The target is a bacterial tyrosine specific protein phosphatases domain-containing protein.

Target sequence: MKLVEPTDGIPINGIDVPRELYWVVSSPAPLAGMRYPQGDFPWPSLHAAGFSYVVSLHPGSYNPAPLELLFAEQLEDLFSGDPPADVNSERAKVERAVSAVLEAWRSGHGVVVHCVGGRGRTGTVLGCVLRELGFSAAEVIDFLDRVHKTRGKSGWPEAKWQSEFVDHWKTHA

Starting nanobody, numbered sequentially along its chain: QVQLVESGGGLVQPGRSLRLSCAASGYEYGIVRYAWYRQAPGKQRELVASILGKRHIKYADSVKGRFTISRDNGKNTVYLQMNSLKPEDTAVYYCNVGAGGYWGQGTQVTVSS

This is the structural model for those sequences.
């Protein structure tokens, strides 16, 4: 299983890859992160690219059909660099999101994860998923940093807590 | 605290039907995946059926075509419709939520003449 470099992302009609959506892996099933979907987001094109499920880290009002919204919980935006206000609650939410992604992805279904910008919170969840899939913390943090720099952002993480969480993630073998 | 309560088990004759229910409580968010497992005396617990979201369902080969899993997200409840029951279906049936995280106490199903 191989990480998709942000410059190598498979084009999806009507979606800016990698700025709106970035691939993480394409095989054995698609896994991607994205920013919050705008009102005319082309959900049928995302489905045609092999995605079946959405995991939302910033719940909102949209209809993702033909995809299914599998999971939705509000994670705290850590753009200031500070750790979460309630570390235990935030840890539990990240763990549940990671579990939802893995339940679908390991069953052979394509999954896209989003927050607002598709960077900090999305990167934390995807990073922990990649740890569970056997990637090292160094590989994951470096990959997420490259992705978001290619997207025109200042890299990843947004807060030290995010990279530490991925680094200290205890895999379930 | 998450609790799972199974119901609908009992003693039935071969060829009859039962409908199992499992009500989940204590969840603050939607449940992603439900599963039914069973354990016969002297055997290991085995997966019977699972449902991921609303559309992706798996069955053990031994129950395909006879059993149907379904869910009602408004009630946080999963069901197992068991038709054409056989003595080999005799077991304690367990509801499961999460990847091995939460289990019900089980409901006995006995198929005997």

All structures and outcomes here are computed rather than measured, so every statement about binding is a prediction.

Q: What does H56I+G98N+A99Y do to the starting nanobody?

A: It is expected to help, and becomes the baseline for further edits. In CDR2, I56 gives up histidine's hydrogen bond to target Y53 but rests against Y53, S107 and H109. In CDR3, A99 offers only a backbone hydrogen bond to target E103, whereas Y99 covers helix residues S99, A100 and E103 and hydrogen-bonds to R96 and E103. Binder N98 makes little contact. The ring's broader coverage may matter, but the pose shifts and no edit is isolated.

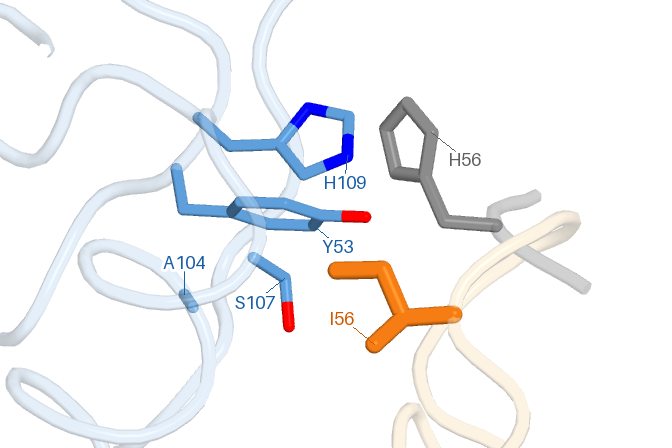
H56I is shown with target Y53, A104, S107 and H109, the old side chain in gray, the new in orange and the target's residues in blue. Here and below, any dashes link polar atoms that lie close in one sampled model; the text follows the consensus of the predictions, so the two can differ.

Q: How does G30S+K54S fare?

A: This pair is expected to help, and both edits are kept. In CDR2, K54 only grazes target loop residue E68, while S54 hydrogen-bonds to it through both backbone and side chain. A short hydroxyl group plausibly suits that carboxylate. CDR1 position 30 has no lasting contact before or after, though an indirect contribution is possible.

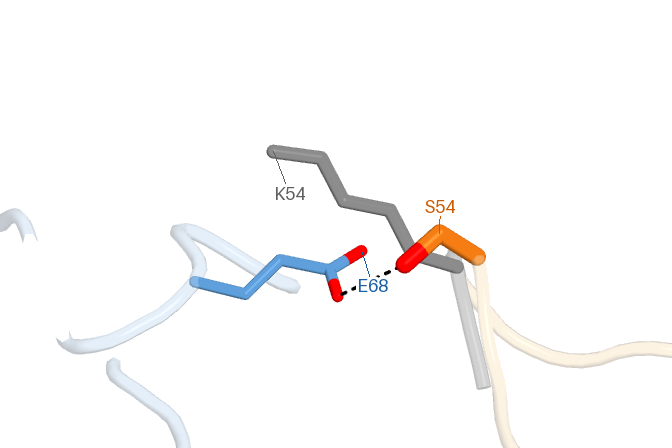
K54S is shown beside target E68, with the old binder laid onto the new pose.

Q: What comes of L52M+R55Y+Y99N?

A: The variant is expected to hurt badly and is dropped. In the baseline, binder L52 nestles against target L70, E103 and A104, binder R55 brushes target Y53, and binder Y99 holds the helix. The variant cannot be placed reliably, so its contacts are unknown. Disturbing two packing residues at once may be the cause.

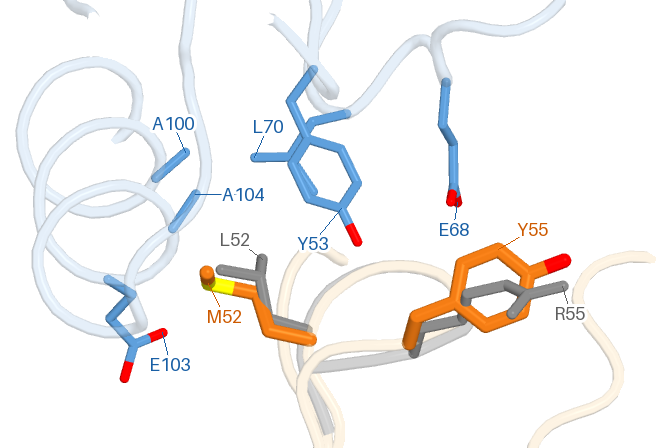
L52M+R55Y is shown with target Y53, E68, L70, A100, E103 and A104.

Q: What about Y27P+R33D in CDR1?

A: These edits are expected to hurt, so the baseline stays. Binder R33 forms a salt bridge with target E103, and D33 instead puts a negative charge near that glutamate, making repulsion a likely cost. Binder P27 also loses tyrosine's faint contact with target R96 and may share the blame.

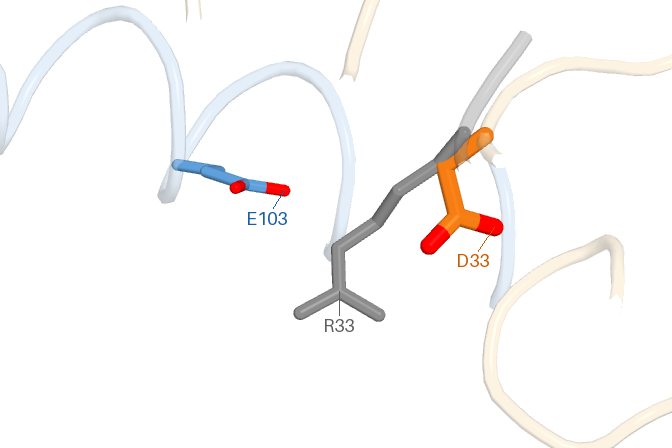
R33D is shown next to target E103.

Q: What happens when S54K+N98G+Y99A restores three starting residues?

A: Going back is expected to hurt greatly, and the variant is set aside. It removes the serine hydroxyl that bonds to target E68 and the tyrosine that lies on target S99 and A100. No dependable pose emerges, perhaps because CDR2 and CDR3 lose their footholds together.

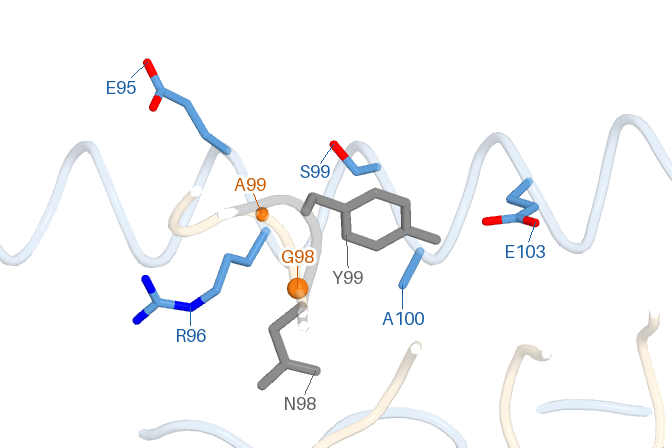
N98G+Y99A is shown with target E95, R96, S99, A100 and E103, the variant laid onto the earlier design's pose.

Q: How does Y27G+G53R compare with the baseline?

A: It is expected to hurt, and neither edit is kept. In CDR2, G53 only skims target E68 and L70, whereas R53 gains a salt bridge with E68. However, the pose shifts, binder Y29 leaves target E73 and K93, and binder L52 leaves target L70. Binder G27 has no stable contact. These losses may outweigh the new charge pair.

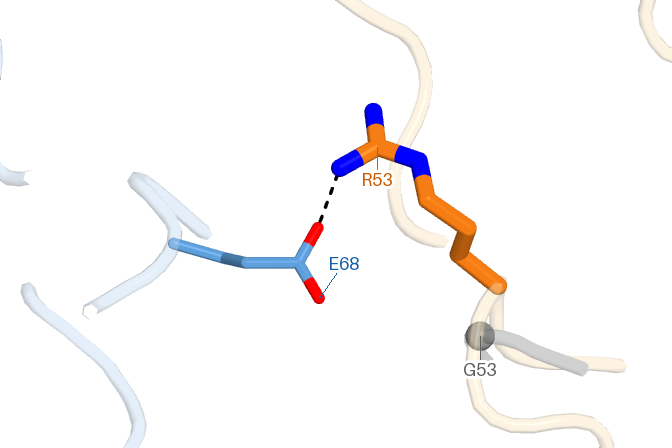
G53R is shown with target E68, the old binder overlaid on the new pose.

Q: What does K58T do on its own?

A: This CDR2 edit is expected to help and joins the baseline. Lysine lightly touches target E103 and S107, and threonine only grazes E103, so local contacts explain little. The benefit may be indirect, since hydrogen bonds appear from binder Y27 to target R96 and from binder S50 to target E103.

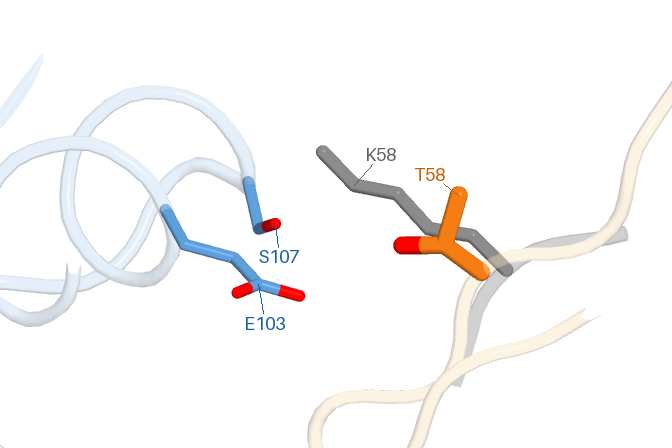
K58T is shown near target E103 and S107.

Q: Where does Y29F+L52S+G53S lead?

A: The combination is expected to hurt severely and is discarded. Binder Y29 loses the hydroxyl available for its bond to target K93, and serine at 52 offers little of the nonpolar surface that leucine sets against target L70. Serine at 53 may also restrict CDR2's backbone. Without a trustworthy pose, these remain possibilities.

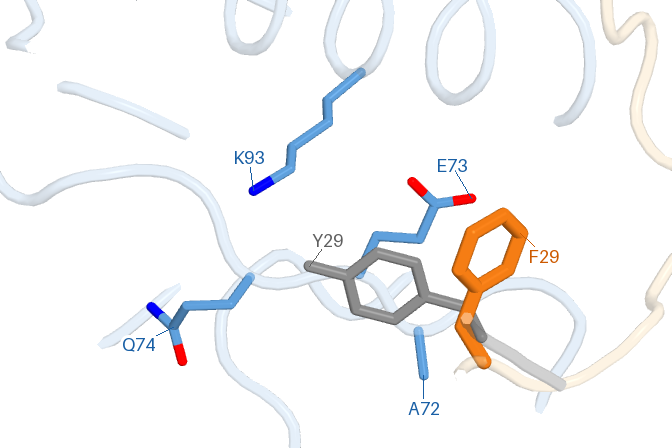
Y29F is shown with target A72, E73, Q74 and K93, the variant placed on the earlier design's pose.

Q: And Y29F alone?

A: By itself it is expected to hurt, so tyrosine stays. In CDR1, Y29 lies against target E73 and K93 and hydrogen-bonds to K93, while F29 holds no consistent contact. The two differ only by a hydroxyl, which suggests that this group secures the ring in the baseline pose.

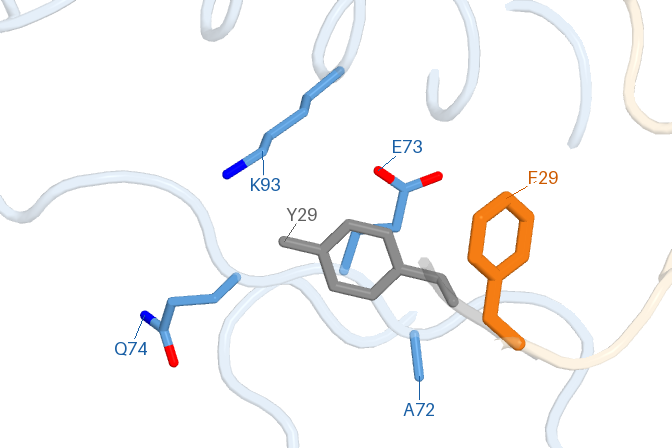
Y29F is shown among target A72, E73, Q74 and K93.

Q: What is the effect of Y29G+I56T?

A: Little change is expected, and the baseline stands. Binder G29 loses tyrosine's contacts, while T56 trades isoleucine's packing against target Y53, A104 and H109 for a hydrogen bond to H109. The pose shifts, bringing binder V32 and L52 onto target Y53. This rearrangement may compensate for the missing ring.

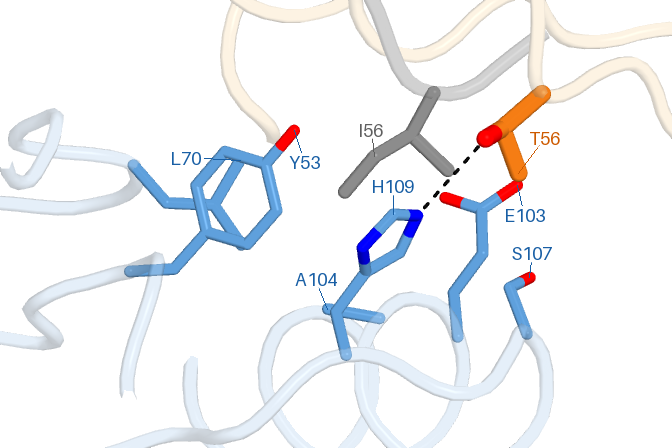
I56T is shown with target Y53, L70, E103, A104, S107 and H109.

Q: How does Y99L in CDR3 turn out?

A: Leucine is expected to hurt a great deal and is not adopted. Binder Y99 lies over target S99 and A100 and hydrogen-bonds to E103 and the S99 backbone. Leucine has neither a flat ring nor a hydroxyl, and the variant finds no reliable pose. Hydrophobic bulk alone appears insufficient here.

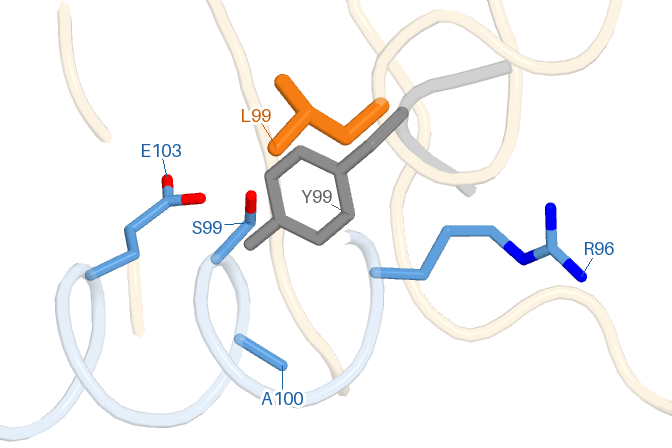
Y99L is shown with target R96, S99, A100 and E103, the variant overlaid on the earlier design's pose.

Q: What follows from Y27E+N98Q+Y99D?

A: Together they are expected to hurt sharply, leaving the baseline unchanged. Binder Y27 hydrogen-bonds to target E73 and R96, which binder N98 scarcely reaches. Replacing both Y27 and Y99 with acids removes two rings and could bring negative charges near target E73 and E103, though the pose is too uncertain to confirm repulsion.

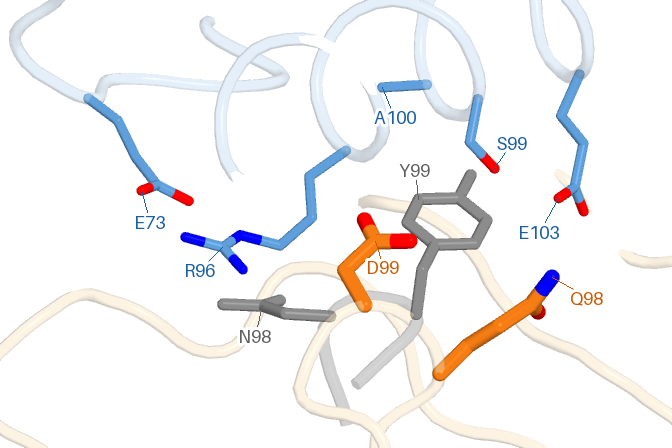
N98Q+Y99D is shown with target E73, R96, S99, A100 and E103.

Q: What does the single edit Y27F do?

A: It is expected to hurt and is left out. Binder F27 cannot make tyrosine's hydrogen bonds to target E73 and R96, and it keeps no regular contact. Nearby binder Y29 also lets go of target E73 and K93, so the hydroxyl at 27 may steady this whole stretch of CDR1.

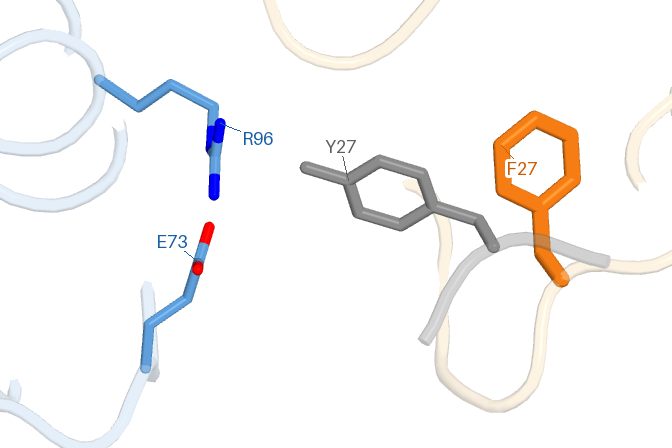
Y27F is shown beside target E73 and R96.

Q: How does S50R+Y99V perform?

A: The pair is expected to hurt, and the baseline holds. Binder S50 and Y99 each hydrogen-bond to target E103. In the variant, R50 bonds to target S107 instead, and V99 merely leans on target R96. Losing both bonds to E103 is a plausible cost, although CDR1 loses hydrogen bonds too.

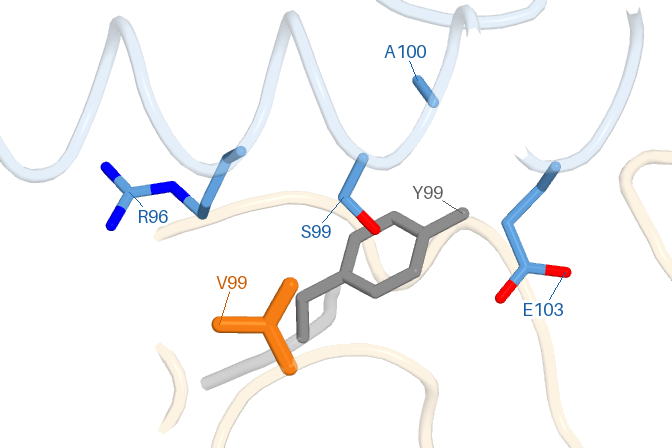
Y99V is shown with target R96, S99, A100 and E103.

Q: What happens with Y29H+I56T?

A: It is expected to make about no difference and is not carried forward. Binder H29 settles against target L69 instead of E73 and K93, and binder T56 again hydrogen-bonds to target H109. As with Y29G+I56T, the pose shifts and binder V32 and L52 meet target Y53, suggesting an alternative fit that depends less on binder Y29.

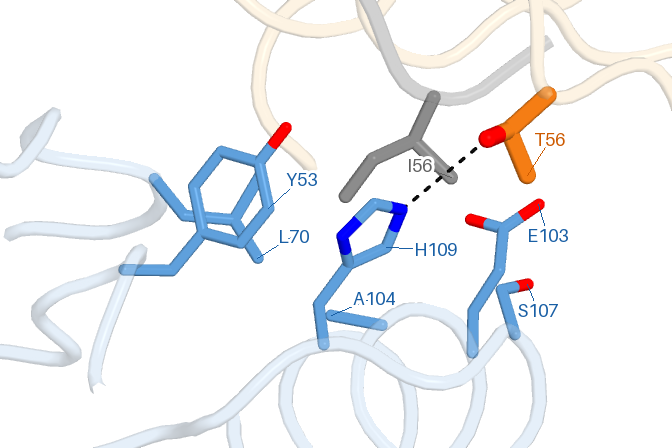
I56T is shown amid target Y53, L70, E103, A104, S107 and H109.

Q: What does V32N in CDR1 bring?

A: Asparagine is expected to help, and it is kept. Valine simply rests against target L70, whereas N32 preserves that contact and adds a hydrogen bond to the L70 backbone. The amide probably satisfies a polar backbone group that valine's side chain cannot.

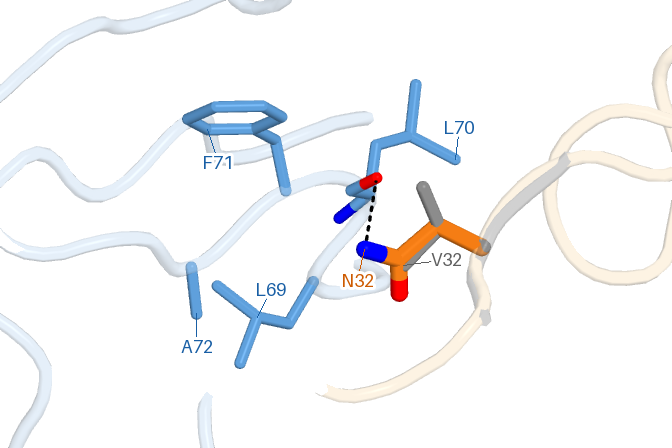
V32N is shown with target L69, L70, F71 and A72.

The best design overall carries G30S+V32N+K54S+H56I+K58T+G98N+A99Y. It is predicted to bind far better than the starting nanobody, and its interface is modelled with confidence.

Final sequence: QVQLVESGGGLVQPGRSLRLSCAASGYEYSINRYAWYRQAPGKQRELVASILGSRIITYADSVKGRFTISRDNGKNTVYLQMNSLKPEDTAVYYCNVNYGGYWGQGTQVTVSS

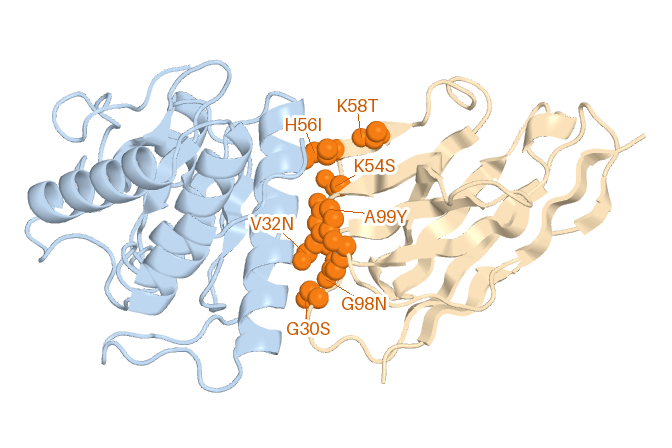
The whole final complex is shown with the target in pale blue, the binder in pale orange and the side chains that differ from the start as orange spheres.

Against this target, the predictions favor tyrosines at binder positions 27, 29 and 99, where a ring can present a hydroxyl to polar partners. The first two engage target E73, K93 and R96, and the third covers the helix at S99 and A100. Target E103 is best met by a positive charge and hydrogen-bond donors, supplied by binder R33, S50 and Y99. Small polar side chains suit the target's loop, with binder N32 at L70 and binder S54 at E68. Aliphatic residues at binder 52 and 56 cover the patch around target Y53, L70 and A104, and threonine is preferred to lysine at binder 58.

The predictions disfavor phenylalanine at binder 27 or 29 and leucine at 99, although other replacements at 29 are tolerated alongside I56T in a shifted pose. Less directly, the combined edits argue against placing acids near target E73 or E103, replacing binder L52, or gaining one salt bridge at the expense of established contacts.